Fitting an antibody to a charged helical surface

How do you get a protein to hold on to a surface that is already comfortable in water? Our target, a DUF3349 domain-containing protein from Pseudomonadota, presents a mostly helical site where acidic and basic side chains lie side by side, with a few leucines among them. A binder has to make up for the water it strips from those charges, and a group that attracts one of them may repel its neighbor.

Here is the target: MSDSSAGHRLAAIALLQVFPSRQHVPWLTDRLDPELEKPFIGYQAAMALLQAVRSLPSADCELLKSEIARAHELASRNPHDPPRIAALEYALQELKVKCG

And here is the starting antibody Fv: VH: EVQLQQSGPELVQPGASVKISCKTSGYFASISVVHWVKQSHGKSLEWIGGIVPSNGLTSYKQSFKDKATLTVDKSSSTAYMELNSLTSEDSAVYYCATDALAYWGQGTLVTVSA VL: DILLTQSPAILSVSPGERVSFSCRASQSVRSYLHWFQQRINGSPRLLIEYASNLQSGIPSRFSGSGSGTDFTLTINSVESEDIADYYCQQDRSSPYTFGSGTKLEIK

Backbone model:
């Protein structure tokens, strides 16, 4: 829900960190756009993407590959936020192991 | 700012394979994804897939999964696309692009003759 | 797959005229819609990213607007160097897709 308050978005991200959902992966990826989200919320969304890599089934690998690569491209629009970029790079490493 | 130099044109027979190179002027670690795009005979552009240079992770448009293979060579800062089992429908210009399609190579013409 | 429909296929205008290019998506791409120019024998050139953000080095006569499913590229006062094909492209959802293009001709 891109038009909801920052508190609502952060609460949704916290839920997705515990209960990942394939249908919300594109929404999480959008949070990595530095024009849409502040660094803290973007970082939490990156951590939710990492949890999605760890827990979603291999049937979701193509979605995860495309969306996390997209997230990395979005985050790179602001290279001055290393923690967010680093979280995505870690997610890409785990994704390579899981999905080849 | 990033320059992409692609390999030259290819004239090949049906059933053959071709491997197109895309050499980048920059350090691969600064590139998130190398994308590949097909353009048939002055028609619209079609995304083929992308590869993450740092670890080789690939994603493909479904119709290209059995046609194209994307690889990278980090030591030469070069991305590759191999097209297999060529038919006349594969005749096109192929581009590599980076930075969310902000920087494009010059294109590689592939012609598959009967 | 998200279909991008560009209309019209050909625009023929005189120098100095205002021209608008339409792109409609089959489902929402939010603001993840980008515009490219391709001159004859050239590679695509990014003009507008994220619906409305003008790329560095692109003349200010170019602008973009829209969100969701309906997008417009506008050239405020067409110049002869603007003769090209124009494409919209979305990267909201894989596979990324391009519109069929609009050819700009100058009378």
């Amino acid at each position: 829900m891109s038009d909801s308050s920052a508190g609502h978005r952060l609460a949704a991200i916290a839920l997705l960190q515990v209960f990942p959902s394939r249908q919300h992966v594109p929404w999480l990826t959008d949070r990595l756009d530095p024009e849409l989200e502040k660094p803290f919320i973007g970082y939490q969304a990156a951590m939710a993407l990492l949890q999605a890599v760890r827990s979603l089934p291999s049937a979701d690998c193509e979605l995860l590959k495309s969306e996390i690569a997209r997230a990395h491209e979005l985050a790179s629009r602001n290279p001055h936020d290393p923690p967010r970029i680093a979280a995505l790079e870690y997610a890409l490493q785990e994704l390579k192991v899981k999905c080849g | 700012e990033v320059q992409l130099q692609q390999s030259g044109p290819e004239l090949v027979q049906p059933g053959a394979s071709v491997k197109i190179s895309c050499k980048t002027s920059g350090y691969f670690a600064s590139i998130s994804v190398v994308h590949w795009v097909k353009q048939s005979h002055g028609k619209s552009l079609e995304w083929i897939g992308g590869i993450v240079p740092s670890n080789g992770l690939t994603s493909y448009k479904q119709s290209f999964k059995d046609k194209a293979t994307l690889t990278v060579d980090k030591s030469s800062s070069t991305a590759y696309m191999e097209l297999n089992s060529l038919t006349s429908e594969d005749s096109a210009v192929y581009y590599c692009a980076t930075d969310a399609l902000a920087y494009w190579g010059q294109g590689t013409l592939v012609t598959v003759s009967a | 797959d998200i279909l991008l429909t560009q209309s019209p296929a050909i625009l023929s205008v005189s120098p100095g005229e205002r021209v608008s290019f339409s792109c409609r998506a089959s489902q929402s791409v939010r603001s993840y819609l980008h515009w490219f120019q391709q001159r004859i024998n050239g590679s695509p050139r990014l003009l507008i990213e994220y619906a409305s953000n003008l790329q560095s080095g692109i003349p200010s006569r170019f602008s973009g607007s829209g969100s969701g499913t309906d997008f417009t590229l506008t050239i405020n006062s067409v110049e002869s160097e603007d003769i090209a094909d124009y494409y919209c492209q979305q990267d909201r959802s894989s596979p990324y897709t391009f519109g069929s293009g609009t050819k700009l001709e100058i009378k």

Every structure and outcome we discuss comes from computation, and none has been checked at the bench. Numbering runs sequentially along each chain. I label antibody residues heavy-chain or light-chain, and all other numbered residues are the target's. Each mutant is built on, and compared with, the best design so far, the incumbent.

We begin with heavy-chain N55→A / light-chain N53→K. The heavy-chain asparagine hydrogen-bonds to the backbone of L92 and, through its own backbone, to K96; the light-chain one grazes R77. This mutant is predicted to bind much more tightly and becomes the incumbent. Yet the alanine only brushes L92 and K96, and the lysine puts a positive charge near R77. The benefit may be indirect, since heavy-chain S54 gains a hydrogen bond to E89, heavy-chain V52 meets A69, and heavy-chain A100 settles against E73.

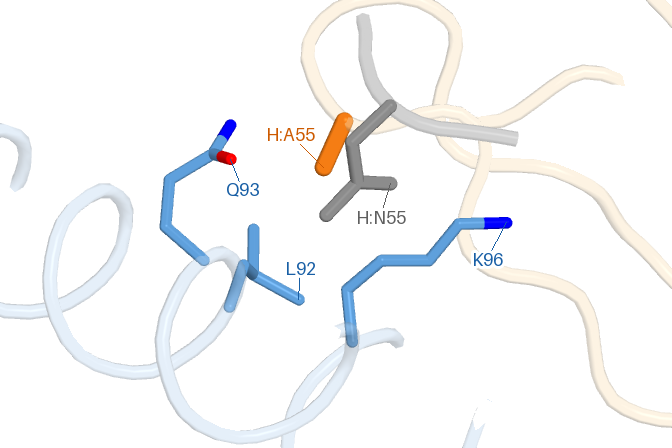
Heavy-chain N55→A beside L92, Q93 and K96, with the old side chain gray, the new one orange and target residues blue. In every panel, a dashed line is a polar contact in that particular model; only those that persist from model to model count as bonds in the text.

Next comes heavy-chain T58→A, at a CDR-H2 threonine that hardly reaches the target's K65. Computed binding goes up, and we carry the edit forward. The alanine is just as peripheral. A backbone hydrogen bond to K96 passes from heavy-chain G56 to heavy-chain A55, and light-chain R30 loses its bond to S2, none of which clearly explains the gain.

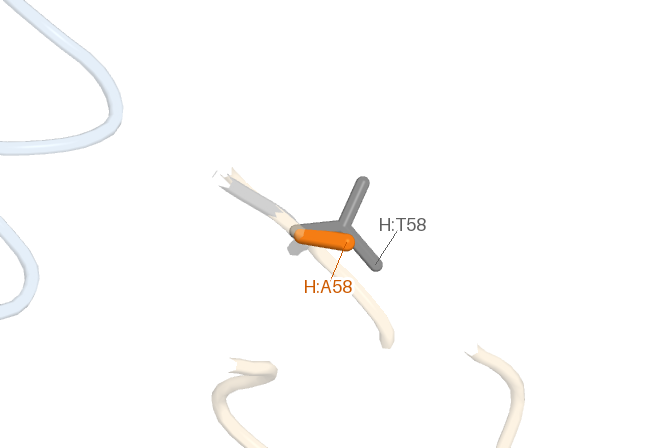
Heavy-chain T58→A, with no target residue near enough to draw.

Now take heavy-chain S54→T / light-chain Y50→H. The serine hydrogen-bonds to E89, and the tyrosine lies against R77. The pair is predicted to be tolerated, without gain, so the incumbent stays. Threonine keeps the bond and rests on E89, histidine still meets R77, and light-chain E49 gains a salt bridge to that arginine. Each replacement seems to do its predecessor's job.

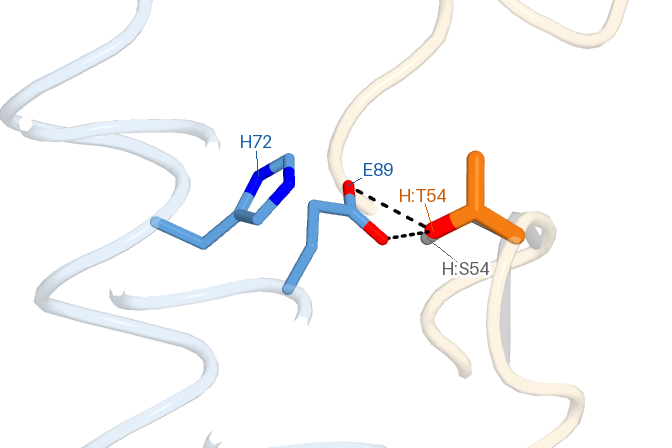
Heavy-chain S54→T with H72 and E89.

Light-chain Y96→F removes the hydroxyl from a CDR-L3 ring that rests on R70. The modelled interface deteriorates. Phenylalanine makes only glancing contact with R70, which suggests that the hydroxyl supplies reach or helps position the ring.

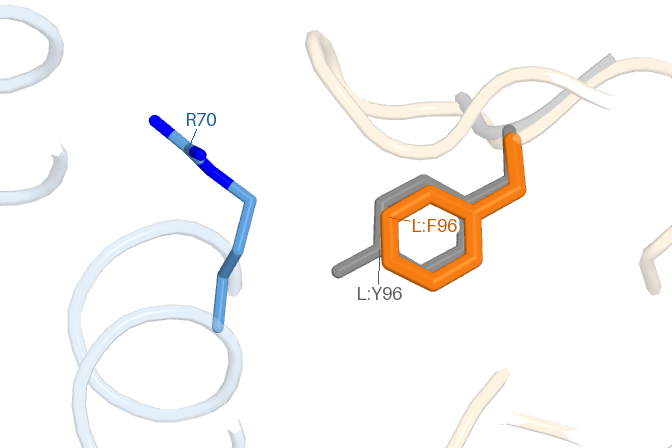
Light-chain Y96→F next to R70.

What about light-chain Y96→E, which trades that same ring on R70 for an acid? Computed binding goes down sharply. The packing against R70 is gone, and the carboxylate lands near E73, where repulsion probably compounds the loss.

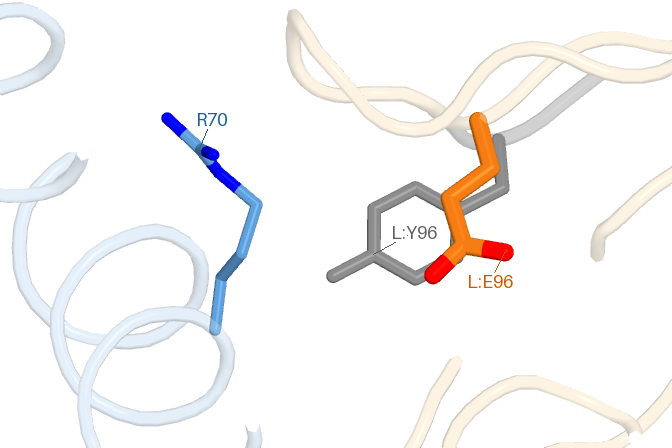
Light-chain Y96→E next to R70.

In light-chain Y32→N / light-chain R92→S, we replace a tyrosine that hydrogen-bonds to D33 and an arginine that forms a salt bridge with D30, lying close to R70 and bonding to it through its backbone. The mutant is predicted to bind more weakly. Both shorter side chains merely skim the target, and new contacts elsewhere apparently cannot make up for letting go of the aspartates. We cannot divide the blame between the edits.

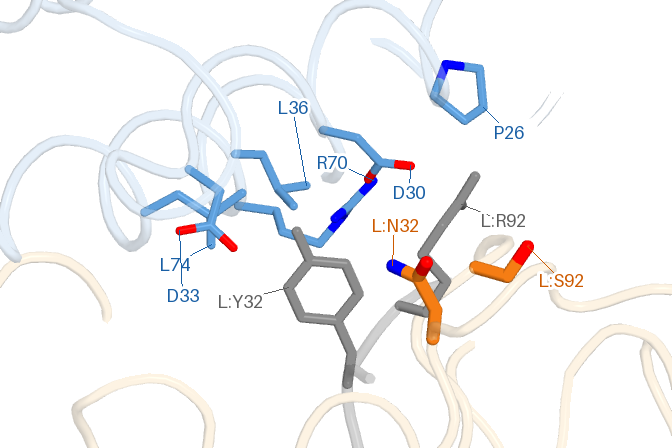
Light-chain Y32→N / light-chain R92→S among P26, D30, D33, L36, R70 and L74.

Light-chain Y50→W enlarges the CDR-L2 ring that lies against R77. Computed binding is essentially unchanged, and we keep the incumbent. Tryptophan covers the same arginine, while light-chain K53 loses a salt bridge to E35.

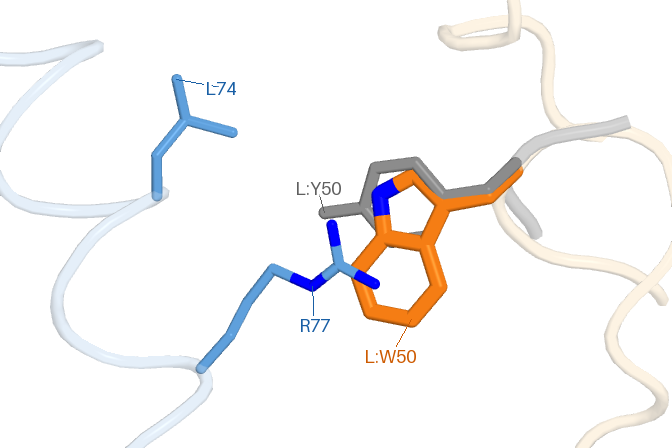
Light-chain Y50→W with L74 and R77.

Light-chain Y50→H, now alone, offers R77 a smaller ring in place of the tyrosine. It is predicted to be tolerated but earns no promotion. Histidine also leans on R77, so this position seems content with various flat rings.

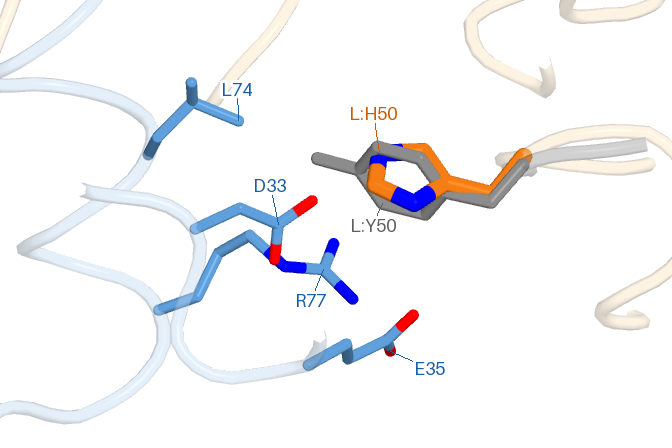
Light-chain Y50→H with D33, E35, L74 and R77.

Consider heavy-chain H35→Y / light-chain Y50→W. The histidine touches and hydrogen-bonds to E73; the tyrosine is our partner for R77. Together the edits are predicted to be damaging. Both new rings preserve those contacts, but heavy-chain V33 loses its hold on E73, and the acidic heavy-chain D99 now lies near that glutamate. Since the tryptophan alone was neutral, suspicion falls on heavy-chain Y35, whose bulk may disturb the fit around E73.

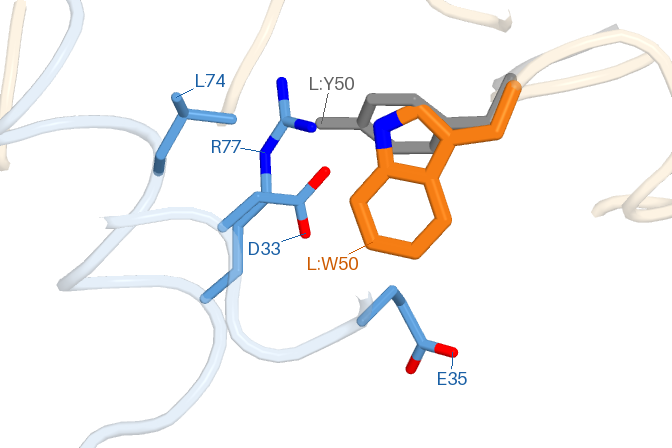
Light-chain Y50→W with D33, E35, L74 and R77.

Heavy-chain S54→N / light-chain D91→I changes the serine bonded to E89 and an aspartate at the fringe of R70. The modelled interface holds steady, and the incumbent remains. Asparagine takes over the hydrogen bond, and isoleucine stays marginal to R70. E89 apparently accepts several small donors.

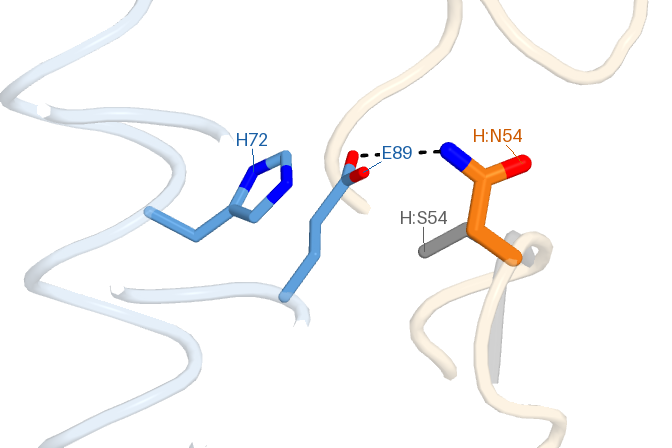
Heavy-chain S54→N with H72 and E89.

We turn to heavy-chain S32→A / heavy-chain A100→P. The serine hydrogen-bonds to H72 and the backbone of E73, while the CDR-H3 alanine sits against E73 and bonds to it through its own backbone. This mutant is predicted to bind far more weakly, and it cannot be placed reliably on the target, so we have no contacts to read. Proline lacks an amide hydrogen to donate to E73, a plausible cause, though this pair alone cannot establish it.

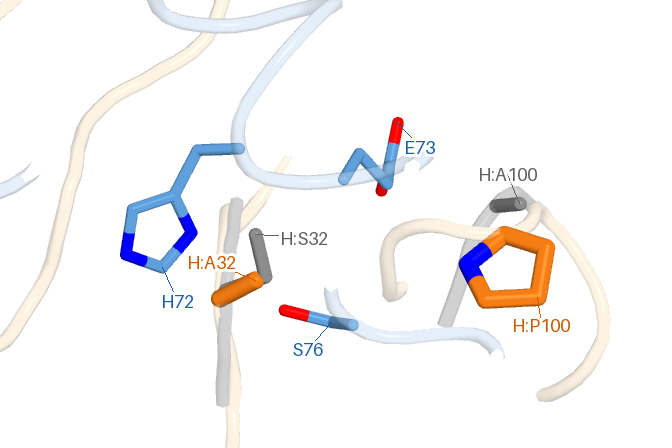
Heavy-chain S32→A / heavy-chain A100→P, overlaid on the incumbent's pose, with H72, E73 and S76.

Heavy-chain S32→G / heavy-chain V52→T alters that same serine at H72 and E73, along with a valine spanning A69 and L92. Computed binding goes down. Glycine gives up the hydrogen bonds, while threonine retains the valine's contacts. A looser loop could be responsible, as could a hydroxyl pressed against a nonpolar patch.

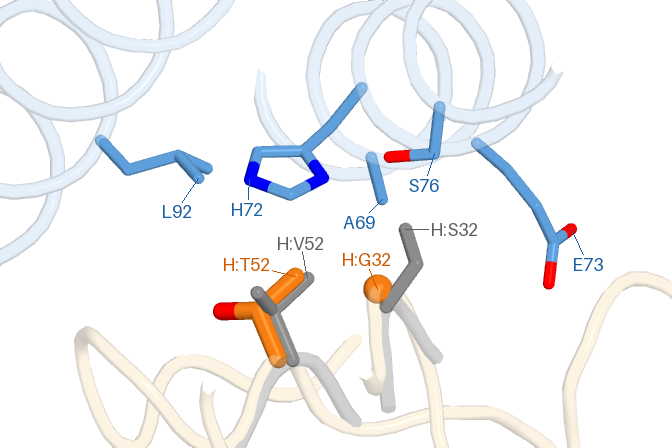
Heavy-chain S32→G / heavy-chain V52→T with A69, H72, E73, S76 and L92.

With heavy-chain L57→V / light-chain D91→T, we shorten a leucine lying across the target's K65, L95 and K96, and neutralize the aspartate that grazes R70. The modelled interface improves, and both edits join the incumbent. Valine keeps the lysines and exchanges L95 for L92, heavy-chain A55 also closes on L92, and the bond to K96 returns to the heavy-chain G56 backbone. Threonine scarcely engages R70. A snugger fit around L92 is my reading, although neither edit is tested alone.

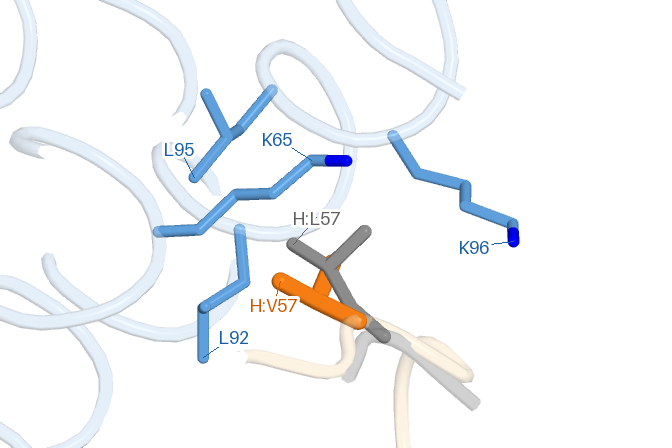
Heavy-chain L57→V with the target's K65, L92, L95 and K96.

Heavy-chain V33→K / light-chain Y32→H replaces a valine against A69 and E73, and a tyrosine that bonds to D33 while resting on it and L74. The pair is predicted to be damaging. Lysine touches E73 without forming a salt bridge and leaves A69; histidine keeps the D33 bond but loses the packing. Heavy-chain S32 and heavy-chain H35 also lose contacts around H72 and E73, so poorer fit on either chain could account for it.

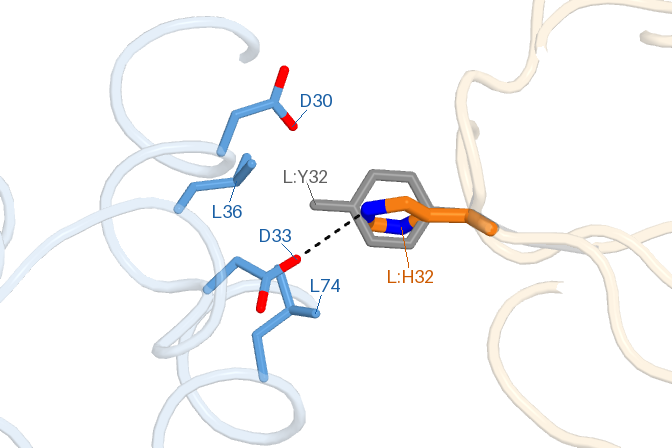
Light-chain Y32→H with D30, D33, L36 and L74.

Heavy-chain A55→L / heavy-chain A100→H enlarges two alanines, the first touching L92 and the second holding E73. The result is predicted to bind more weakly. Leucine adds contact with E89, and histidine reaches R77 while keeping E73, but heavy-chain S54 loses its bond to E89 and the K96 bond shifts from heavy-chain G56 to the leucine's backbone. The added bulk may displace better interactions than it creates.

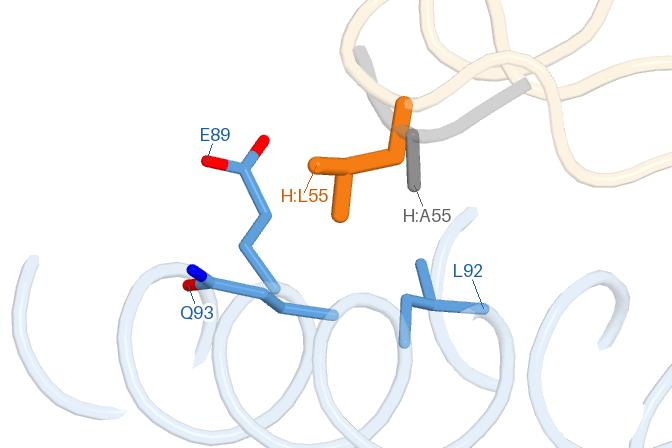
Heavy-chain A55→L with E89, L92 and Q93.

Now try heavy-chain V52→Y / light-chain Y32→N, at the valine on A69 and L92 and the tyrosine on D33 and L74. The modelled interface deteriorates severely, leaving no trustworthy arrangement of the complex. The new ring may be too large for the valine's space, but the asparagine also appeared in an earlier setback and may share responsibility.

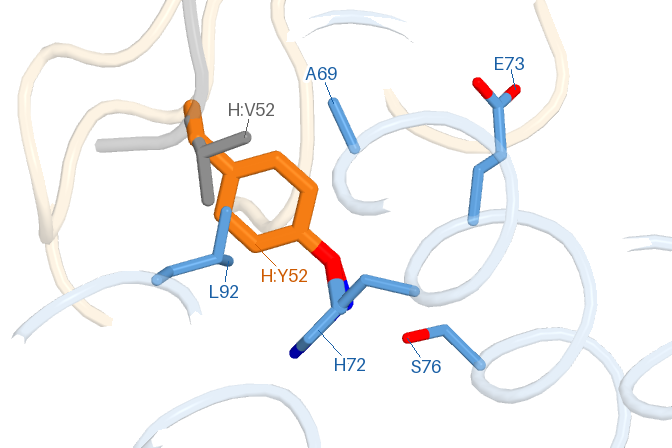
Heavy-chain V52→Y with A69, H72, E73, S76 and L92.

Heavy-chain S32→A, by itself, replaces the serine that hydrogen-bonds to H72 and the backbones of H72 and E73. Computed binding stays level, and the incumbent stands. Alanine nestles against both residues and bonds to H72 through its backbone. That points to proline as the likelier culprit in the earlier pairing, although the incumbent has changed since.

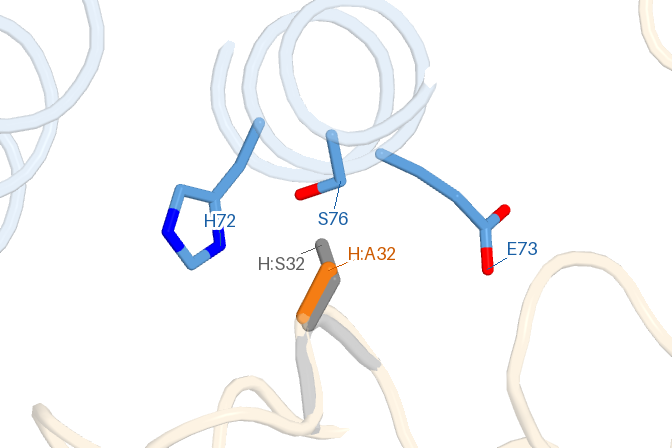
Heavy-chain S32→A with H72, E73 and S76.

Heavy-chain A55→N puts the original asparagine back where alanine touches L92. The reversal is predicted to be damaging. Asparagine also contacts L92, but without its original hydrogen bonds, so it may pay for shedding water and get little back. This supports a contribution from the alanine in our first mutant.

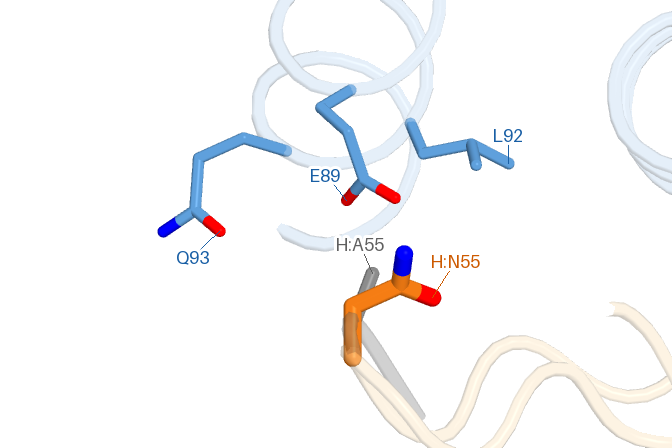
Heavy-chain A55→N with E89, L92 and Q93.

The best design, then, carries heavy-chain N55→A / heavy-chain L57→V / heavy-chain T58→A / light-chain N53→K / light-chain D91→T. Its interface is modelled with confidence, and it is predicted to bind much more tightly than the starting antibody.

Here is its sequence: VH: EVQLQQSGPELVQPGASVKISCKTSGYFASISVVHWVKQSHGKSLEWIGGIVPSAGVASYKQSFKDKATLTVDKSSSTAYMELNSLTSEDSAVYYCATDALAYWGQGTLVTVSA VL: DILLTQSPAILSVSPGERVSFSCRASQSVRSYLHWFQQRINGSPRLLIEYASKLQSGIPSRFSGSGSGTDFTLTINSVESEDIADYYCQQTRSSPYTFGSGTKLEIK

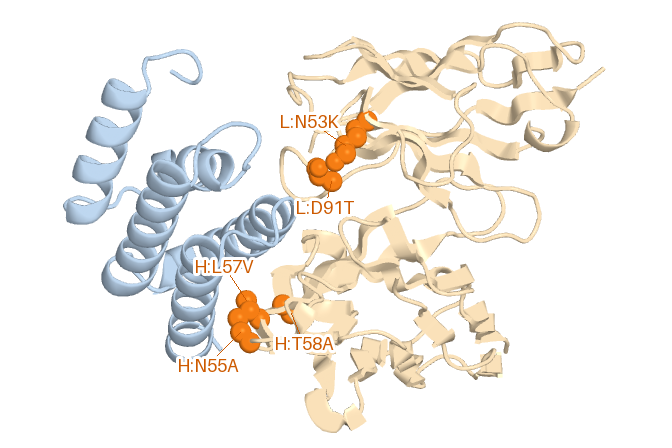
The whole final complex, with the target pale blue, the binder pale orange and side chains that differ from the start as orange spheres.

So what does this target want? Around A69, L92 and K96, the predictions favor a CDR-H2 of compact nonpolar side chains: heavy-chain V52, heavy-chain A55 and heavy-chain V57, with heavy-chain A58 alongside and a small hydrogen-bond donor at heavy-chain position 54 for E89. They favor surrounding E73 with heavy-chain V33, heavy-chain H35 and the backbone of heavy-chain A100, while heavy-chain position 32 can be serine or alanine.

Across the rest of the site, they favor light-chain Y96 against R70, light-chain Y32 on D33 and L74, and light-chain R92 paired with D30, though those last two are only ever edited in pairs of changes. Tyrosine, histidine or tryptophan at light-chain position 50 will serve for R77. The predictions argue against an acid near E73 and, less certainly, against proline at heavy-chain position 100 or extra bulk where small residues already sit close to the helices.